The target is a Sigma-70, region 4 family protein from Sphingomonadales.

Target sequence: MPAFAFYLISNDGEPSMRLVDVPDVDAAKTWAMDAIRHGSLHSIRFWDGVRVIEVKRPAMRQPRQKPSDAEERGKRMIAMKAKGMKLREIAAAFGISIGRVRDVMAREELRAREEATQTNRAALSGRANNVLRHLVIEPEADPAERDRLLPERVATLTRGKIMNLGNSGKVTLAEIEAWLWERGYCLSDDI

Starting minibinder sequence: SGELVRFELFGETLILDLDDPEEAARKLRRVEEKFGKDPELRESLKEFFEFADEFMRLYERQKQ

Predicted structure:
């Protein structure tokens, strides 16, 4: 069976070629990303039917942001309640009213539910999420299903199209590229 | 008998036998004849031929 032609560049700059038996361009991209992730390769090039595609490791990985102090406090209150503490005891421990404890816990429970059902968005900064909010995905799906589809649908955009969404710049684009890479996708340039 | 490579281009599938470079060259010339006059395809064809030529040169080098 005919195979995809891959032009490989090693980390020391040595070129080579390989034939890879994959069914389509998307599988070729996945194969190339896995080879780069697990091998000593800098980049892989192949023909996609219209242009030469280059797959290479993103220049930057964005670290996940640490929880705020308010978020940490809310998580502690929820954990204390789960262990059987009464709201009065929790309020006394934090030096605030019972009403305030309820408000803090409710806000954290909502945030945690959203994070649990929208794990792809939760891994992005607020700025990147605002950019991607312009992308309409399956309006009939619930939020969890749209979040599951999000990386695949973002990967259909070019770098130029993402740069034109919202107030995006090169830093936000780099974050989105790294986030896609972790999920098995890469972007193309405009034709 | 030979190593076969597949290139998809412009709605067609091009299959080259890497161990028959004269036939491969003939097939590449036919692609140029068929699509080479279309100015919308000019940049894409240039990229394709450069990639295919470099790939086949590396194949011959690696065979040794």
């Amino acid at each position: 069976m005919p195979a995809f032609a891959f032009y490989l560049i090693s980390n020391d700059g040595e070129p080579s070629m390989r034939l890879v038996d994959v069914p389509d361009v998307d599988a070729a991209k996945t194969w190339a990303m896995d080879a780069i992730r697990h091998g000593s390769l800098h980049s892989i090039r192949f023909w996609d039917g219209v242009r030469v595609i280059e797959v290479k490791r993103p220049a930057m990985r964005q670290p996940r942001q640490k929880p705020s102090d308010a978020e940490e406090r809310g998580k502690r209150m929820i954990a204390m309640k789960a262990k059987g503490m009464k709201l009065r005891e929790i309020a006394a421990a934090f030096g605030i009213s019972i009403g305030r404890v309820r408000d803090v816990m409710a806000r954290e429970e909502l945030r945690a539910r959203e994070e649990a059902t929208q794990t792809n968005r939760a891994a992005l900064s607020g700025r990147a999420n605002n950019v991607l909010r312009h992308l309409v995905i399956e309006p009939e799906a619930d939020p969890a299903e749209r979040d599951r589809l999000l990386p695949e649908r973002v990967a259909t955009l070019t770098r130029g199209k993402i740069m034109n969404l919202g107030n995006s710049g090169k830093v936000t684009l780099a974050e989105i590229e790294a986030w896609l890479w972790e999920r098995g996708y890469c972007l193309s340039d405009d034709i | 008998s030979g190593e076969l490579v597949r290139f998809e281009l412009f709605g067609e599938t091009l299959i080259l036998d890497l161990d028959d470079p004269e036939e491969a060259a003939r097939k590449l010339r036919r692609v140029e004849e068929k699509f080479g006059k279309d100015p919308e395809l000019r940049e894409s064809l240039k990229e394709f031929f450069e990639f295919a030529d470099e790939f086949m040169r590396l194949y011959e080098r690696q065979k040794q």

All structures and outcomes here come from computational prediction, and none has been measured in an experiment.

## Step 1: Q62->R

Q62->R, in the binder's second helix, is predicted to leave binding about unchanged and is not retained. Glutamine rests against target S16 and M17 and hydrogen bonds to the M17 backbone. Arginine keeps only the packing with M17, which suggests that the hydrogen bond is dispensable.

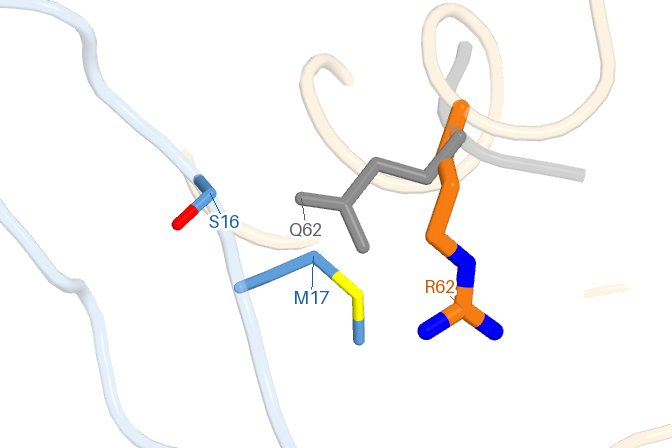
Q62->R beside target S16 and M17, with the old side chain gray, the new one orange and target residues blue. Here and below, any dashes link polar atoms that lie close in one sampled model; the discussion ignores those that don't recur across predictions.

## Step 2: Q62->M

At the same position, Q62->M is predicted to strengthen binding and enters the parent sequence. Methionine also contacts only target M17, but its uncharged, greasy side chain probably suits that neighbor better than arginine does. Elsewhere, binder E54 gains a salt bridge to target R45, while the binder's first strand loses some contacts.

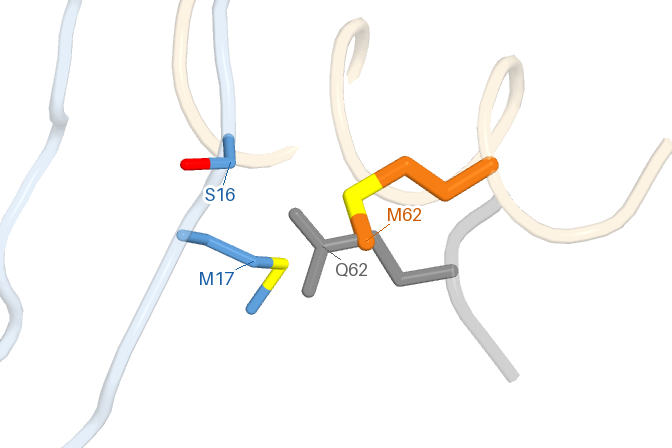
Q62->M beside target S16 and M17.

## Step 3: E47->M + F48->V

E47->M + F48->V, in the second helix, is predicted to destabilize the complex severely and is discarded. In the parent sequence, binder E47 pairs with the charge of target R51 and hydrogen bonds to the V52 backbone, while binder F48 lies against target W47. The variant cannot be placed reliably on the target, so loss of these interactions is only a plausible cause.

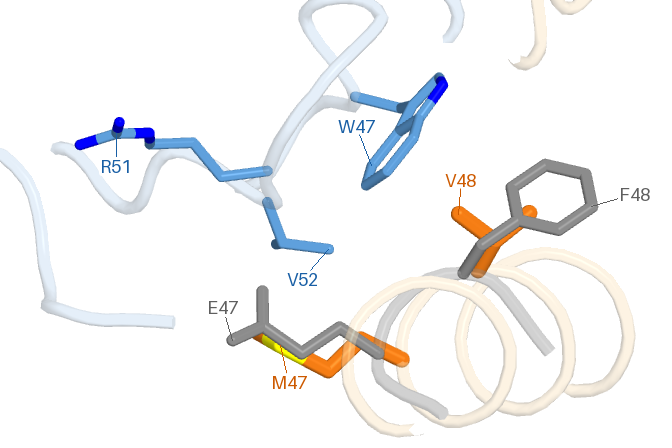
E47->M + F48->V with target W47, R51 and V52.

## Step 4: E47->Y + F55->I

With E47->Y + F55->I in the second helix, predicted binding stays about level, and the parent sequence stands. Tyrosine gives up the polar links to target R51 and V52, whereas isoleucine meets target A5, Y7 and M17 as phenylalanine does. Both substitutions may be neutral, or their effects may cancel.

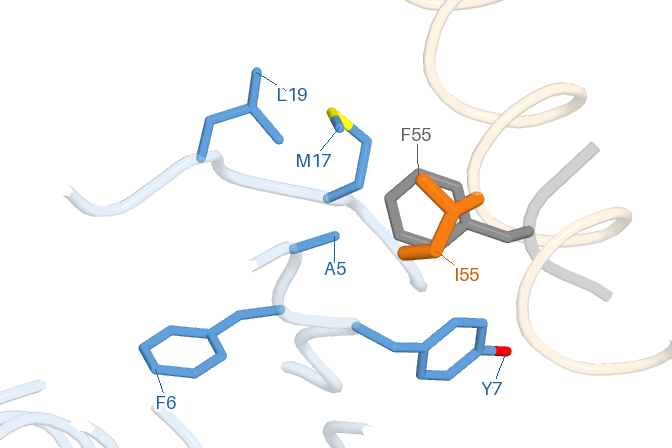
F55->I among target A5, F6, Y7, M17 and L19.

## Step 5: E8->G + E43->I

The variant carrying E8->G + E43->I, in the first strand and second helix respectively, is expected to be a weaker binder and is dropped. Glycine preserves the backbone hydrogen bond to target W47, and isoleucine loses only a marginal contact with target R51. These contacts explain little, although glycine's flexibility could loosen the strand.

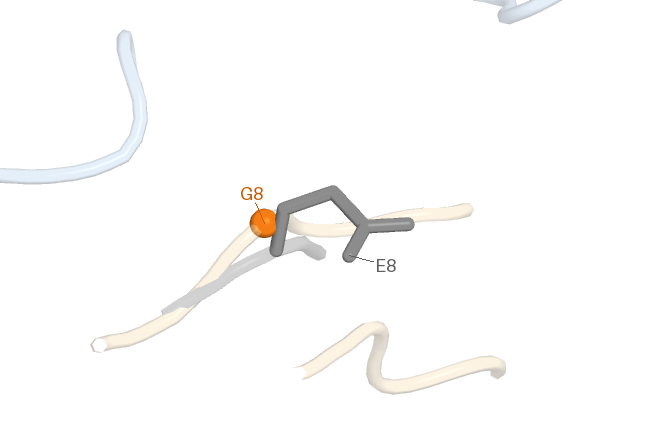
E8->G, with no target residue near enough to be drawn.

## Step 6: V5->F

V5->F, in the first strand, makes no appreciable difference to predicted binding and is not kept. Valine touches target L19, and the larger ring also reaches A5 and M17. The site appears to accept extra hydrophobic bulk without rewarding it.

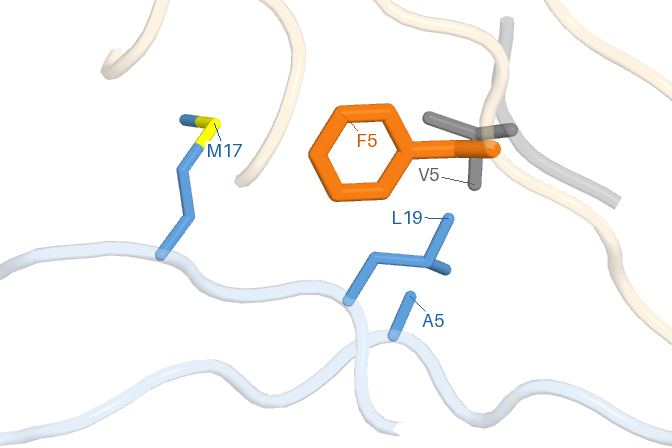
V5->F beside target A5, M17 and L19.

## Step 7: E8->P + M56->F

The E8->P + M56->F variant is predicted to bind about as tightly as the parent sequence, which stays in place. Proline maintains the backbone hydrogen bond to target W47 and adds packing against W47 and G49. Binder position 56, in the second helix, has no consistent target contact with either side chain.

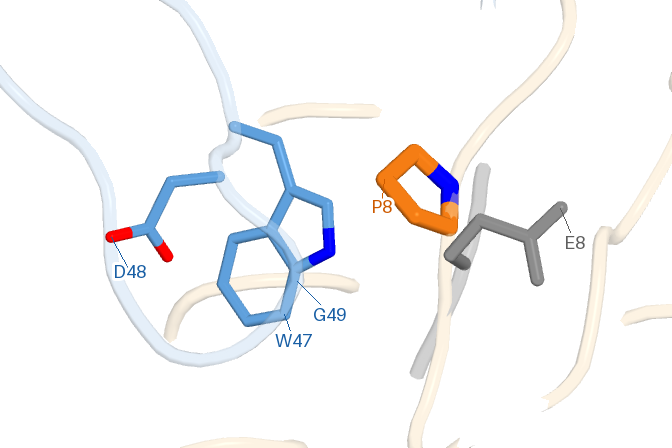
E8->P beside target W47, D48 and G49.

## Step 8: F7->N + L58->F

F7->N + L58->F is predicted to weaken binding greatly and is rejected. In the parent sequence, F7 in the first strand contacts target A5 and W47, and L58 in the second helix fits against target Y7, P15, S16 and M17. The variant yields no dependable binding arrangement. A small polar residue may strip away hydrophobic packing, or the new ring may crowd its site, but the two effects are not separated.

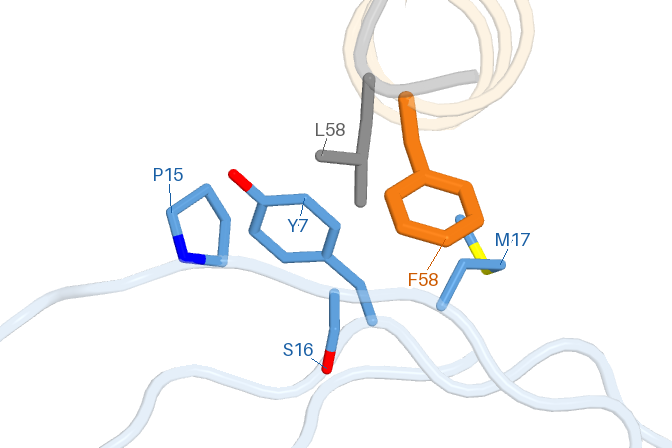
L58->F with target Y7, P15, S16 and M17.

## Step 9: E8->P + F55->I

Combining E8->P + F55->I is predicted to stabilize the complex, and both substitutions join M62 in the parent sequence. Proline nestles against target F4, W47 and G49 while keeping the backbone hydrogen bond, and isoleucine retains the contacts with target A5, Y7 and M17. Binder L4 regains a backbone hydrogen bond to target A3, although binder E54 loses its salt bridge.

Proline's rigid, nonpolar ring plausibly suits its aromatic neighbors. Each substitution has already appeared in a neutral pair, however, so neither can take the credit alone.

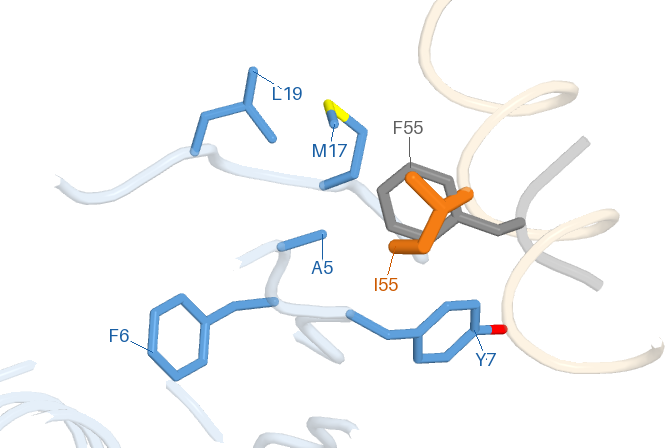
F55->I with target A5, F6, Y7, M17 and L19.

## Step 10: E47->D + Y59->R

The second-helix variant E47->D + Y59->R is predicted to bind more weakly and is set aside. Aspartate keeps the negative charge but loses the salt bridge to target R51 and the hydrogen bond to the V52 backbone, probably because it is shorter. Arginine still contacts target M17, though it places a charge beside a nonpolar residue. Either change could contribute.

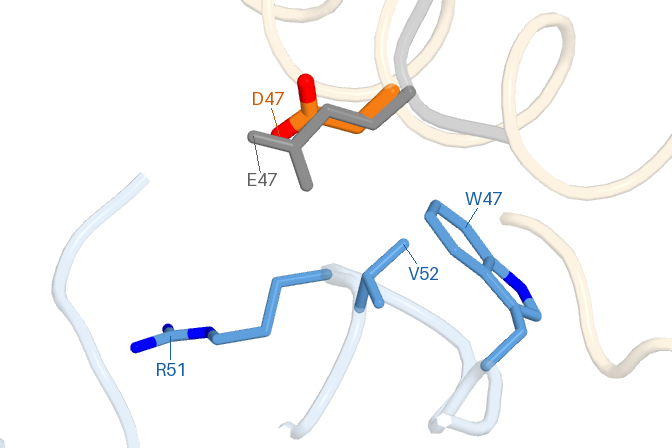
E47->D beside target W47, R51 and V52.

## Step 11: P8->Y + M62->R

P8->Y + M62->R is predicted to destabilize the complex and is not carried forward. Tyrosine keeps the backbone hydrogen bond and the contact with target F4, but loses proline's packing against W47 and G49. Arginine only grazes target M17, whereas methionine in this parent sequence lies against both S16 and M17. Poorer packing at either site may be responsible.

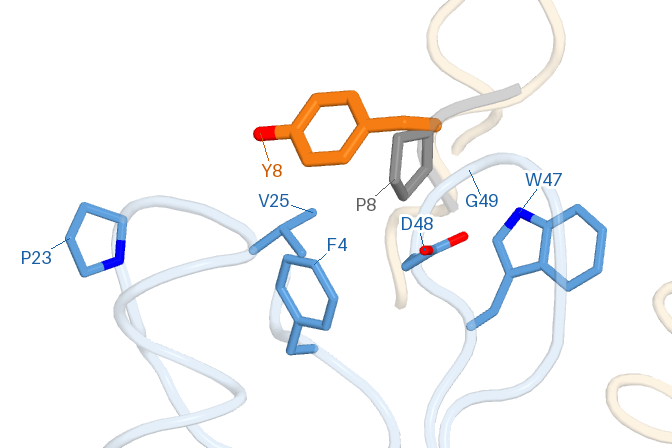
P8->Y among target F4, P23, V25, W47, D48 and G49.

## Step 12: V5->N + R6->L

With V5->N + R6->L in the first strand, the design is expected to be a far weaker binder and is discarded. Binder V5 packs against target A5 and L19, while binder R6 lies along target P2 and F4 and hydrogen bonds to the backbones of A3, V22 and P23. Afterward, asparagine merely brushes target F4, and leucine brushes W47 and G49. Binder L4 also loses its backbone bond to target A3, suggesting that the strand has slipped out of its pairing.

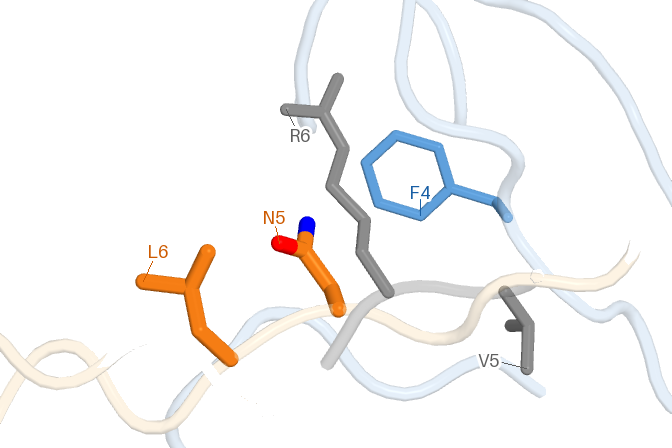
V5->N + R6->L near target F4, with the old binder overlaid on the new pose.

## Step 13: V5->S

V5->S alone is predicted to weaken binding, so valine stays. Serine replaces the packing against target A5 and L19 with faint contacts to P2, A3, A5 and L19. Together with the tolerance of phenylalanine in step 6, this implies that the position needs a hydrophobic side chain more than an exact shape.

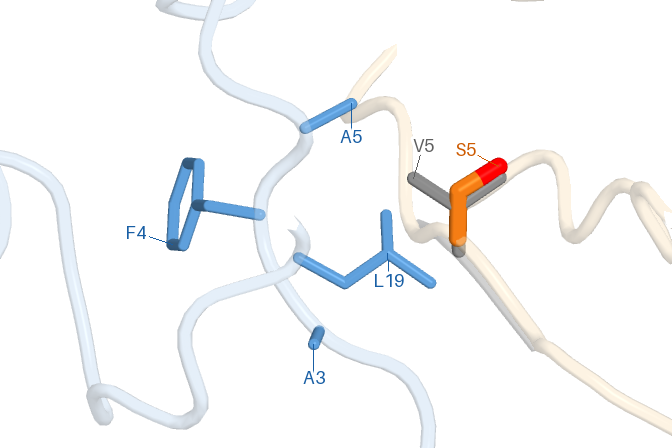
V5->S beside target A3, F4, A5 and L19.

## Step 14: I15->W + I55->F

The I15->W + I55->F variant is predicted to bind more weakly and is dropped. Binder I15, in the second strand, touches target P2, but tryptophan finds no lasting contact. Phenylalanine at binder position 55 keeps target A5 and M17 but loses Y7, and binder L4 loses its backbone bond to target A3. Added bulk at either position may disturb the strand pairing.

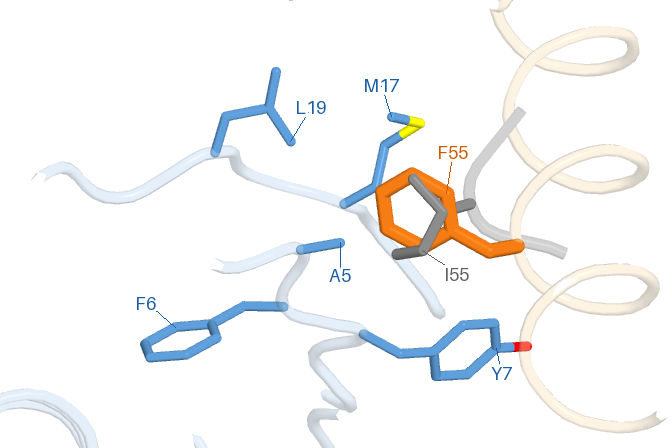
I55->F among target A5, F6, Y7, M17 and L19.

## Step 15: P8->M

P8->M is predicted to destabilize the complex, and proline is retained. Methionine keeps the backbone hydrogen bond to target W47 but none of the packing against F4, W47 and G49. This single substitution supports a contribution from proline in this parent sequence, probably through its compact shape or backbone rigidity, since hydrophobicity alone does not suffice.

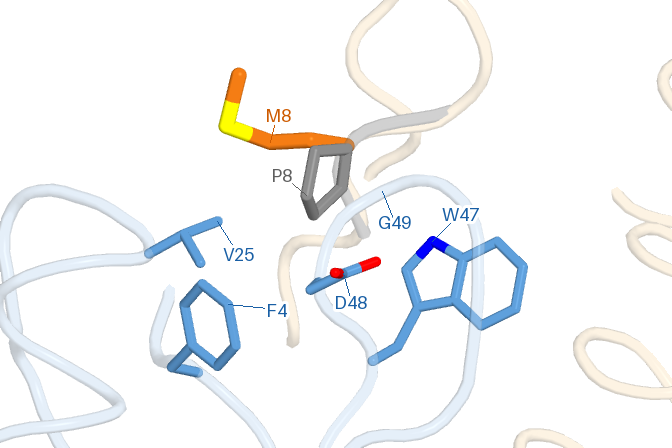
P8->M with target F4, V25, W47, D48 and G49.

## Step 16: S44->D

S44->D, in the second helix, is predicted to weaken binding and is not adopted. Serine hydrogen bonds to the backbone of target V50, whereas aspartate only skims W47 and V50. The larger, charged side chain cannot donate a hydrogen bond as a hydroxyl can, which may explain the loss.

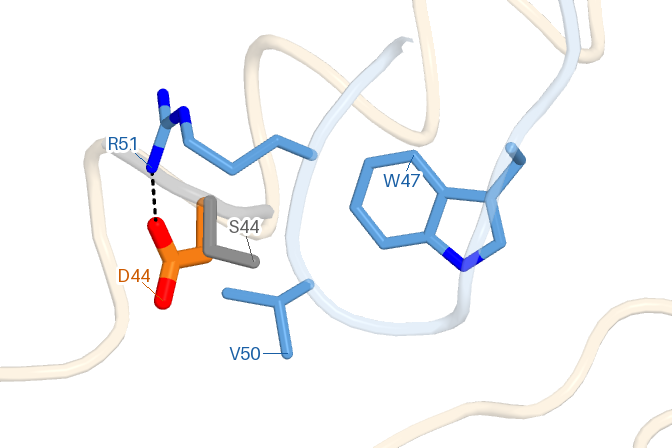
S44->D beside target W47, V50 and R51.

## Final design and target preferences

The best design is that of step 9, carrying E8->P + F55->I + Q62->M. It is predicted to bind far more tightly than the starting sequence.

Final sequence: SGELVRFPLFGETLILDLDDPEEAARKLRRVEEKFGKDPELRESLKEFFEFADEIMRLYERMKQ

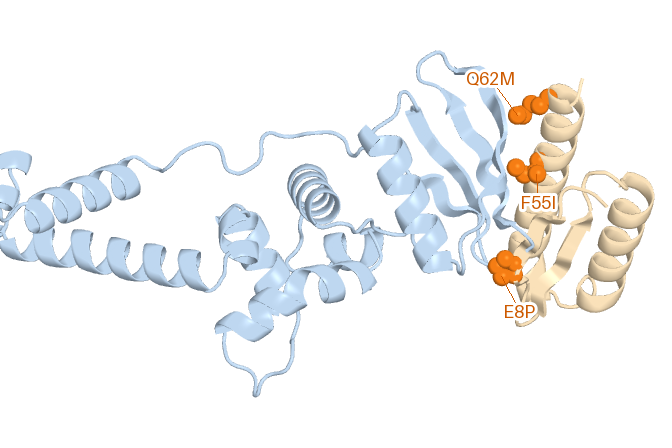
The final complex, with the target pale blue, the binder pale orange and side chains that differ from the start as orange spheres.

The predictions favor a binder that pairs its first strand with the target backbone at A3 and lays a helix across the neighboring hydrophobic surface. In that strand, they favor a hydrophobic residue at position 5 for target A5 and L19, and proline at position 8 for target F4, W47 and G49. Binder R6 and F7 appear worth keeping for backbone hydrogen bonds and aromatic packing respectively, although both are tested only in paired substitutions.

Along the helix, the favored design places isoleucine, leucine and methionine at positions 55, 58 and 62, around target M17. Aromatic binder residues F48 and F51 cover target W47, though F51 is never varied. At the polar edge, the predictions favor binder S44 for the target V50 backbone and, less certainly, binder E47 for target R51 and V52. They disfavor small polar residues on the strand's hydrophobic face, replacement of the proline, and aspartate at position 44, and they give no sign that larger aromatic side chains help.